# A two-helix minibinder against ribosomal protein bS20

The binder covers a mostly helical surface of small ribosomal subunit protein bS20, where a band of methionine, isoleucine, leucine and valine side chains runs between several arginines. The binder itself has 67 residues, arranged as two helices joined by a loop.

Target sequence: MANHKSALKAARQSVLKRQRNRAARTRMRGQIKKLRQAVASGDNKLAVELLAPTISLLDRSAQSGTIHRNTAGRTKSRLTRHVNNMAAPTTSA

Starting binder: MSLEERRDAAKRALDAGFDRFDEVFERNDRSDGPNEELEEEELEILEQIIELILEWIEVSEELEEEQ

Predicted starting complex, target first:
């Protein structure tokens, strides 16, 4: 049993991973709470603005390949068109 | 199905999705470290929420145009 230092290193790396994962999950929960409030108040513009960062969090988390990536890609295309439509009208006047 | 019924259905599904995400999130948080099954469920629910929000936005904008 001469590798106690290796076990301690592995334990420390495990703790650091858990801390990073917890921070990412907390950020995701915060975004979802903001989305819920925007929907509850009927604020379409805010909901659209919040979707982009939320989709980015989904993409990072979907690296495992167990999530339906095609659905997320389709959703991003729909959102991008919607955001572009909202951002464009001031130049056409 | 009418635009108001579609909006109400999307809102109802969103409320259920938000509640379910919180429930799974808290269960994962209590499981003492990463739980891959619960993390996958969180992501699945999040994907569904995003799709429902887009549907809700689209129907809500169509209702506003009918003014």
């Amino acid at each position: 049993m001469a590798n106690h230092k290796s076990a301690l290193k592995a334990a420390r790396q495990s703790v650091l991973k858990r801390q990073r994962n917890r921070a990412a999950r907390t950020r995701m929960r915060g975004q979802i709470k903001k989305l819920r409030q925007a929907v509850a108040s009927g604020d379409n513009k805010l909901a659209v603005e919040l979707l982009a960062p939320t989709i980015s969090l989904l993409d990072r988390s979907a690296q495992s390949g167990t999530i339906h990536r095609n659905t997320a890609g389709r959703t991003k295309s729909r959102l991008t068109r919607h955001v572009n439509n909202m951002a464009a009208p001031t130049t056409s006047a | 199905m009418s635009l108001e019924e579609r909006r109400d259905a999307a809102k109802r599904a969103l409320d259920a999705g938000f509640d379910r995400f919180d429930e799974v999130f808290e269960r994962n948080d209590r499981s003492d470290g990463p739980n891959e099954e619960l993390e996958e469920e969180e992501l699945e629910i999040l994907e569904q929420i995003i799709e429902l929000i887009l549907e809700w936005i689209e129907v809500s904008e169509e209702l506003e145009e009918e003014q």

Every structure and binding effect described here is computed, and none has been measured.

In the starting model, the binder's first helix lays F18, F21 and F25 along the target from R25 to R36, while its acidic residues pair with target R22, R25, R29 and R36. The second helix presents a nonpolar stripe to the target. Each round makes one swap in the baseline, the best design so far, and a swap is carried forward only if it improves the prediction. Positions always refer to the binder.

## The far ends of the binder helices

Round 1 swaps R to Q at position 6, early in the first helix, where the arginine has no lasting contact with the target. The variant comes out level in the prediction, and the baseline stands. The glutamine is also out of contact, which probably explains why losing the charge matters so little.

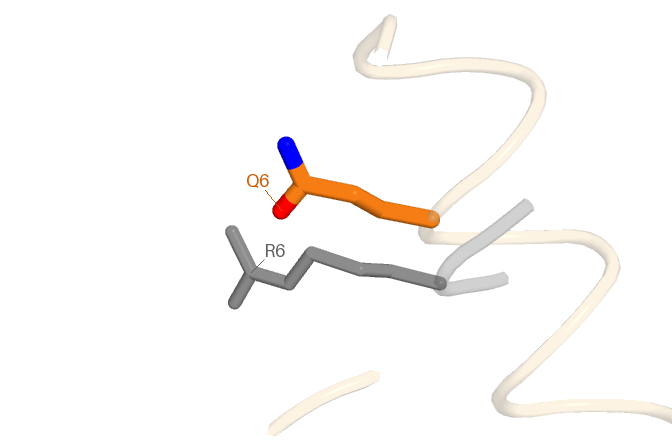
R to Q at position 6, with the old side chain in gray and the new one in orange; target residues, blue in these close-ups, are too distant to be drawn here. Throughout, dashed lines are the polar contacts of just the one model drawn; the discussion ignores those that don't recur across predictions.

Round 2 changes E to R at position 62, near the end of the second helix, where the glutamate makes no steady contact. Predicted binding is about the same, so E62 stays. The arginine finds no partner either, and some reshuffling of contacts around the binder's loop brings no net benefit.

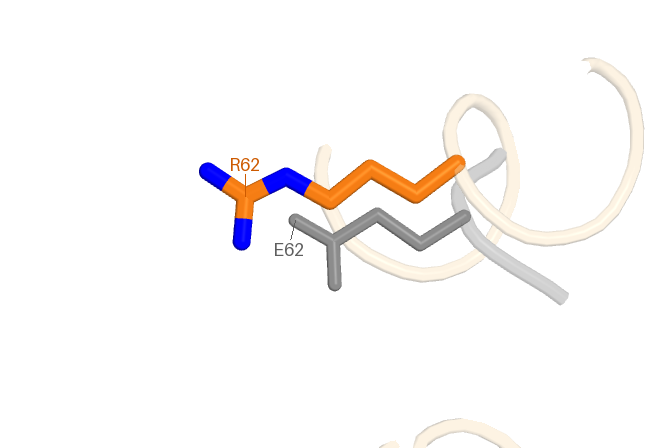
E to R at position 62, with no target residue near enough to draw.

## The start of the second helix

Round 3 shortens an acidic side chain, E to D at position 44, where the glutamate has no stable hold on the target. The two designs perform alike in silico, and the swap is dropped. The aspartate does form a salt bridge with target R69, but an ion pair at the edge of an interface may barely repay the cost of displacing water.

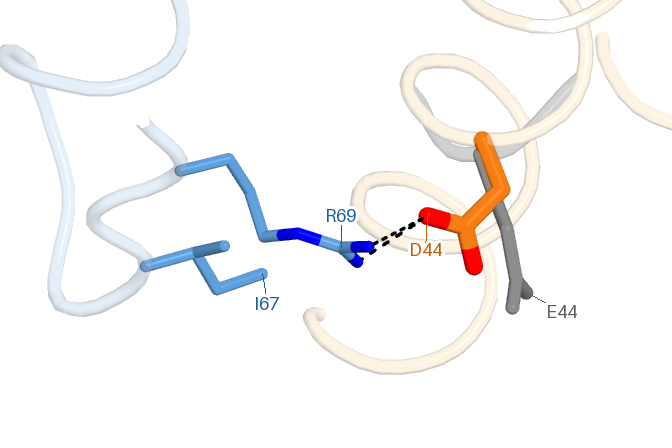
E to D at position 44, beside target I67 and R69.

Round 4 swaps E to M at position 39, where the glutamate only grazes target R25. The change is predicted to boost binding, and M39 enters the baseline. The methionine lies against target N21 and R25. Elsewhere, binder F18 and D22 gain interactions with target R36, while binder E26 loses its salt bridge to target R29. An arginine has a hydrocarbon stem beneath its charged tip, and a flexible nonpolar side chain plausibly makes better use of that stem than a poorly paired glutamate does.

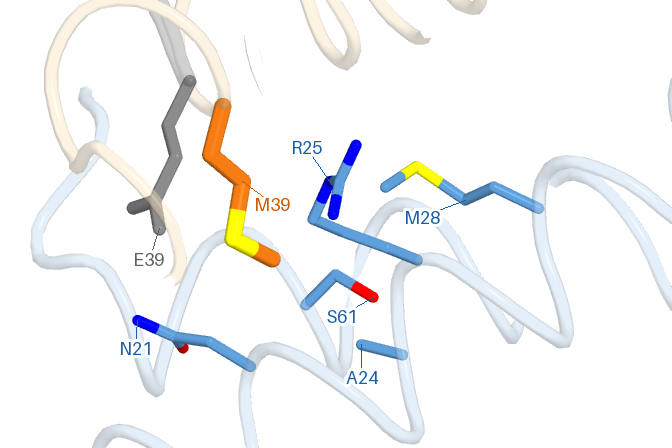
E to M at position 39, among target N21, A24, R25, M28 and S61.

## The nonpolar stripe and its border

Round 5 changes L to S at position 54, where the leucine rests against target L51, T75, R78 and L79. The variant comes out ahead in the prediction, so the baseline now carries both M39 and S54. The serine merely brushes target L51, and the salt bridge from binder E58 to target R78 disappears. Farther along, binder W56 gains contact with target D43 and binder S60 with target N44. The local contacts do not explain the gain, although a smaller residue may let the helix settle toward that part of the target.

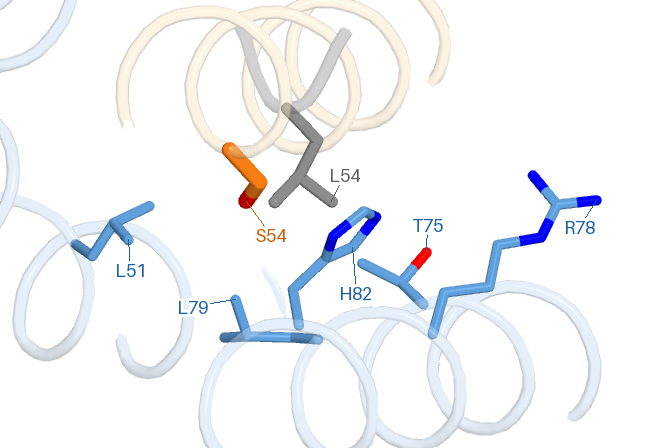
L to S at position 54, facing target L51, T75, R78, L79 and H82.

Round 6 swaps L to G at position 43, whose leucine sits among target M28, L58 and I67. This design is expected to be a much weaker binder, and L43 is kept. The glycine scarcely reaches target I67 and T71, the binder shifts on the surface, and binder F21 loses contact with target M28. The likely cause is an emptied hydrophobic site, perhaps compounded by glycine's tendency to loosen a helix.

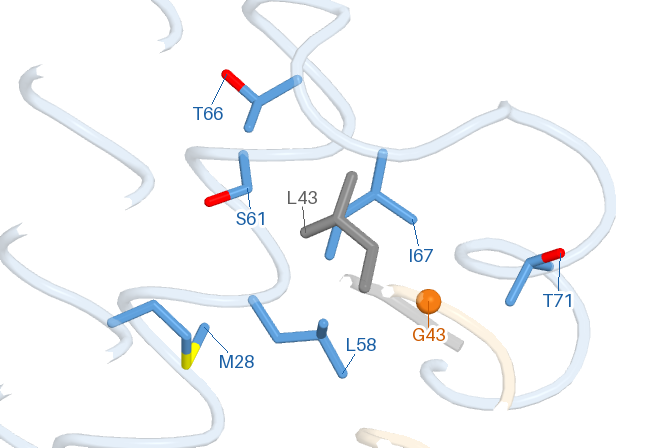
L to G at position 43, with target M28, L58, I67 and T71 among the surrounding residues.

Round 7 reverses a charge, E to R at position 40, where the glutamate lightly touches target I67. The prediction hardly moves, and the baseline is unchanged. The arginine makes the same glancing contact, suggesting that neither charge has much to interact with here.

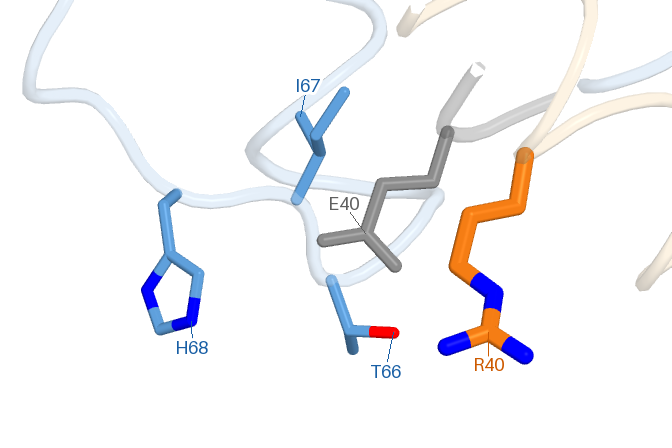
E to R at position 40, near target T66, I67 and H68.

Round 8 changes W to I at position 56. The tryptophan spreads over target V39, G42, D43 and N44, at a turn between helices. The swap is predicted to diminish binding sharply and is set aside. The isoleucine holds no steady contact, the binder slips from its place, and binder K11 and F18 both let go of target V39. Hydrophobic character alone seems insufficient here, since the broad indole ring covers a turn that a short, branched side chain apparently cannot reach.

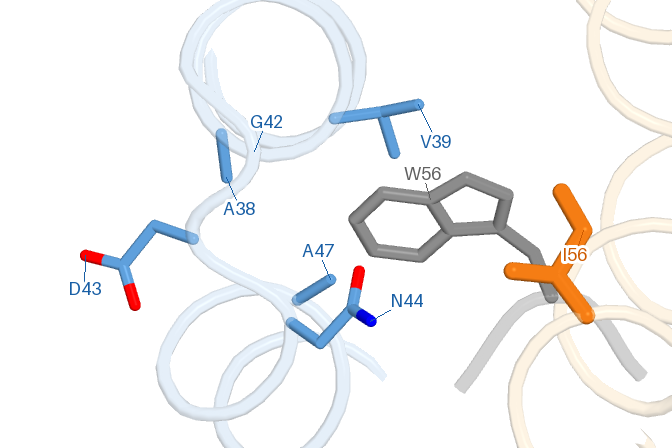
W to I at position 56, by target A38, V39, G42, D43, N44 and A47.

## The periphery of the contact surface

Round 9 tries R to Q at position 6 again, now in the baseline containing M39 and S54, where the arginine still has no lasting target contact. The result is another tie in silico, and R6 remains. The glutamine stays clear of the target in this background too.

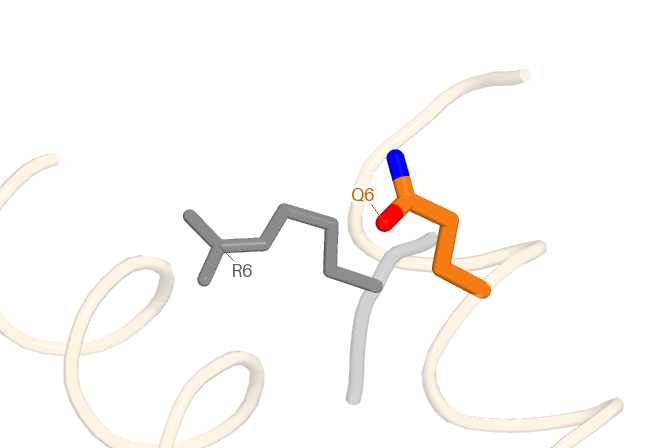
R to Q at position 6, with no target residue within drawing range.

Round 10 swaps E to R at position 55, where the glutamate has no regular partner on the target. Binding is expected to be much the same, and the swap is not adopted. The new arginine lies close to the like charge of target R78. Both side chains are long and flexible, which may let them soften the repulsion.

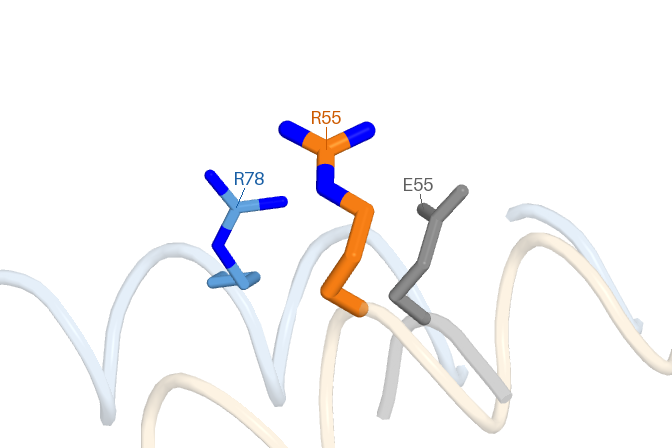
E to R at position 55, next to target R78.

Round 11 changes E to M at position 40, replacing the glutamate that skims target I67. The variant draws level with the baseline in the prediction, so E40 stays. The methionine does settle against target I67, but the added contact brings no evident advantage. With glutamate, arginine and methionine all faring alike, this position appears to contribute little.

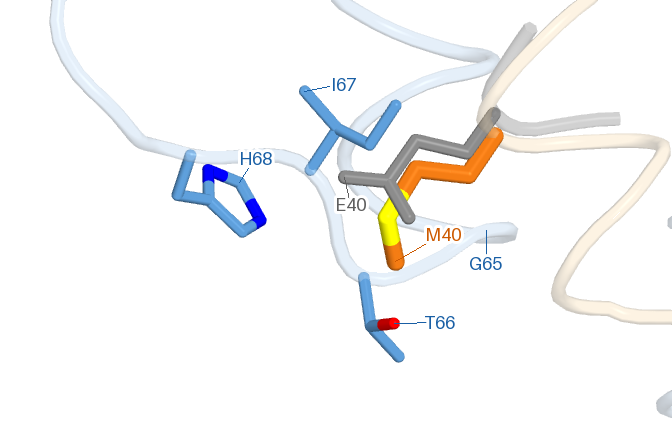
E to M at position 40, alongside target G65, T66, I67 and H68.

## The middle of the interface and its charged edge

Round 12 swaps E to F at position 47, where the glutamate leans on target L58. The variant underperforms in silico, and the baseline keeps E47. The phenylalanine retains that contact and adds target A72 and T75. On the other helix, however, binder F18 loses its packing with target L35 and V39 and its backbone hydrogen bond with target R36. The bulky ring may win its local contacts at the cost of seating the first helix less well.

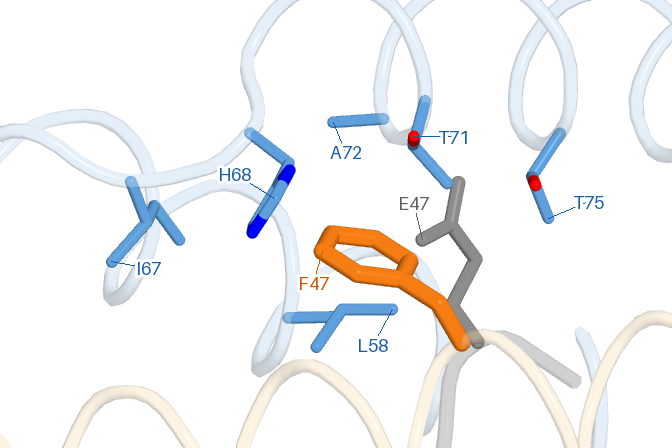
E to F at position 47, with target L58, T71, A72 and T75 among its neighbors.

Round 13 changes D to R at position 19 in the first helix, where the aspartate forms a salt bridge with target R36. Predicted binding is essentially unaltered, and D19 is retained. The bridge is gone, and the arginine has only a faint contact with target R36. Binder D22 also pairs with that target residue, which may make the bridge from position 19 dispensable.

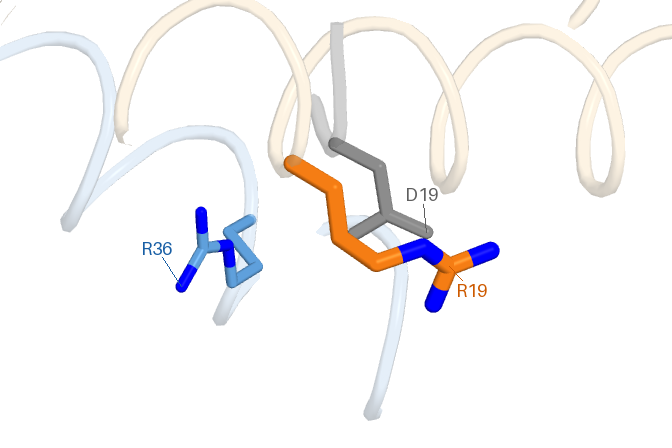
D to R at position 19, opposite target R36.

## The C-terminal half of the second helix

Round 14 swaps I to W at position 57, where the isoleucine fits against target A47 and V48. The design comes out behind in the prediction and is not carried forward. The tryptophan reaches target N44, V48, H82 and M86, but binder L46 and I50 both lose target L58, and binder W56 loses target D43. As at position 47, a larger ring seems to disturb packing elsewhere in the interface.

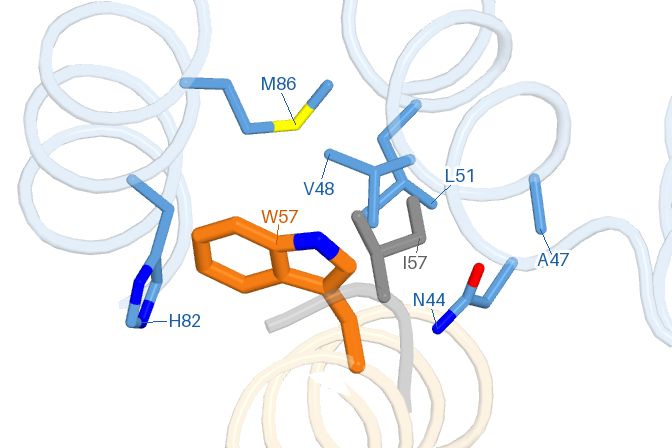
I to W at position 57, among target N44, A47, V48, L51, H82 and M86.

Round 15 changes I to Q at position 53, where the isoleucine nestles against target L35 and V39. The variant falls far behind in the prediction, so I53 stays. The binder is now modelled in a different placement altogether, with the glutamine hydrogen bonding to the backbone of target R12 and touching target V15 and L16. Burying an amide against a nonpolar patch is costly, so these new contacts probably reflect the loss of the original fit.

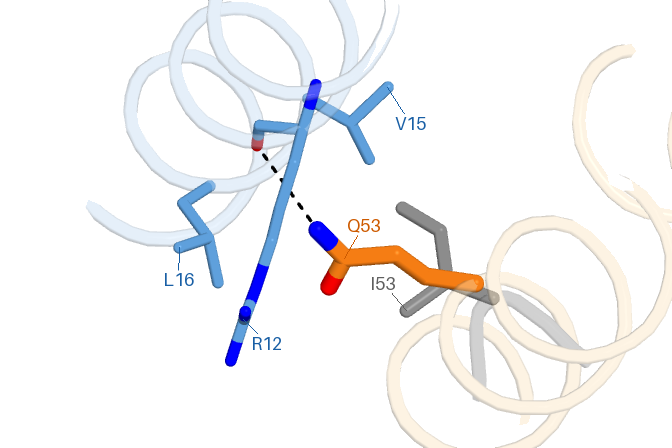
I to Q at position 53, with the old binder laid onto the new pose and target R12, V15 and L16 drawn.

Round 16 swaps E to R at position 65, near the binder's C terminus, where the glutamate has no sustained contact with the target. The swap is neutral in silico, and the baseline holds. The arginine engages nothing on the target either, echoing the charge reversal at position 62.

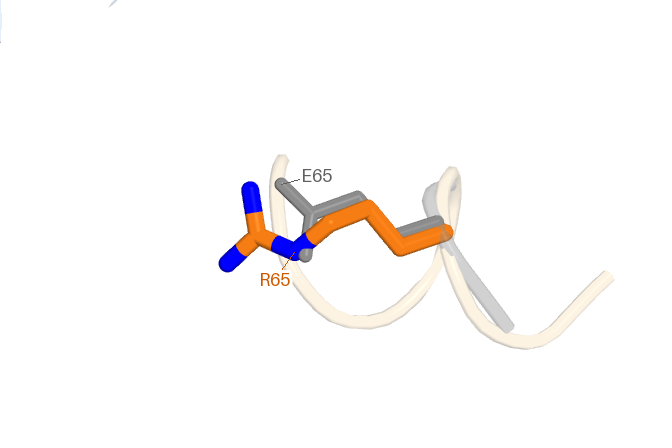
E to R at position 65, with the old binder laid onto the new pose and no target residue close enough to show.

## The surface around target I67

Round 17 removes a charge, E to Q at position 44, where the baseline glutamate just reaches target I67. The variant is expected to bind about as well, and E44 remains. The glutamine has no persistent contact. Together with the earlier aspartate, this suggests that modest changes in length or charge matter little here.

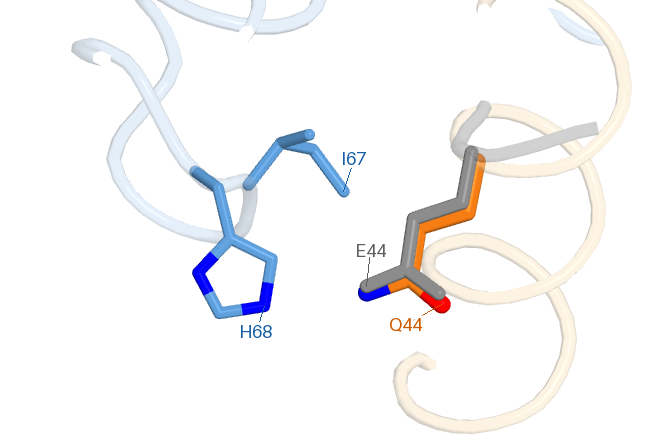
E to Q at position 44, near target I67 and H68.

Round 18 swaps L to S at position 43, replacing the leucine that contacts target M28, L58 and I67. The variant underperforms by a wide margin in silico, and the leucine stays. Of those partners, the serine keeps only target I67, and binder F21 again loses target M28. Because serine and glycine both fare so poorly, the missing nonpolar bulk is a likelier explanation than glycine's flexibility alone.

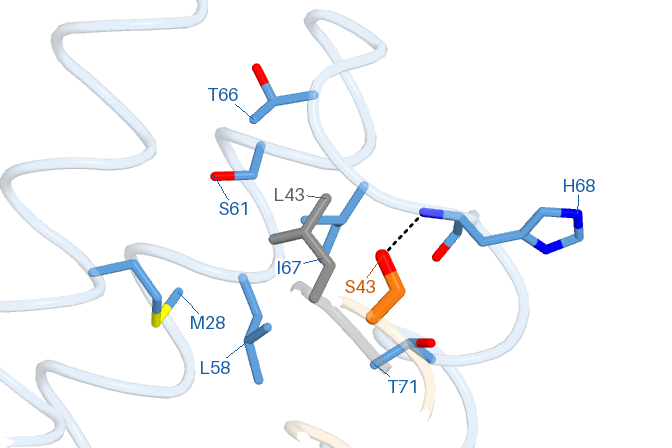
L to S at position 43, with target M28, L58, S61 and I67 among the residues drawn.

## The interface as a whole

The best design carries two swaps, E to M at position 39 and L to S at position 54. It is expected to be a much stronger binder than the starting design, and its interface is modelled with confidence.

Final binder: MSLEERRDAAKRALDAGFDRFDEVFERNDRSDGPNEELMEEELEILEQIIELISEWIEVSEELEEEQ

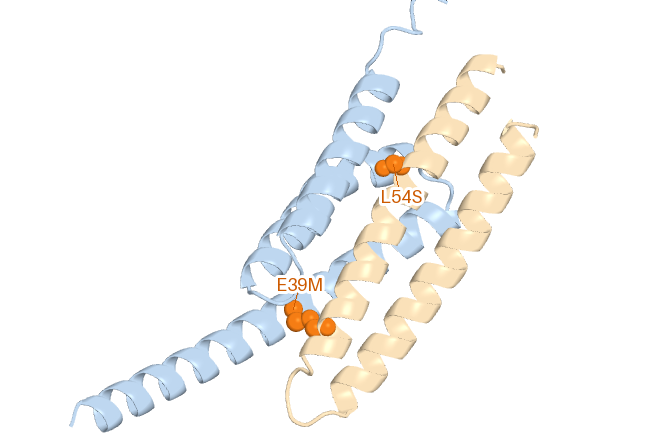
The whole final complex, with the target in pale blue, the binder in pale orange and the changed side chains, M39 and S54, as orange spheres.

The predictions favor a binder anchored by well-fitted nonpolar side chains on its second helix. Position 43 calls for leucine-like bulk against target M28, L58 and I67, position 53 for an aliphatic residue against target L35 and V39, and position 56 for a broad aromatic ring over the target turn from V39 to N44. Methionine is preferred to glutamate at position 39, beside target N21 and R25, and the small serine to leucine at position 54. In the model, binder F18, F21, F25, L46 and I50 complete the nonpolar face, and binder D22, D29 and E42 pair with target arginines, though no swap tests these residues.

The predictions argue against shrinking position 43 or 56, making position 53 polar, or placing large aromatic rings at positions 47 and 57. They are largely indifferent to the charge changes tried at positions 6, 19, 40, 44, 55, 62 and 65. On this surface they favor side chains that keep both helices seated over those that simply add contacts of their own.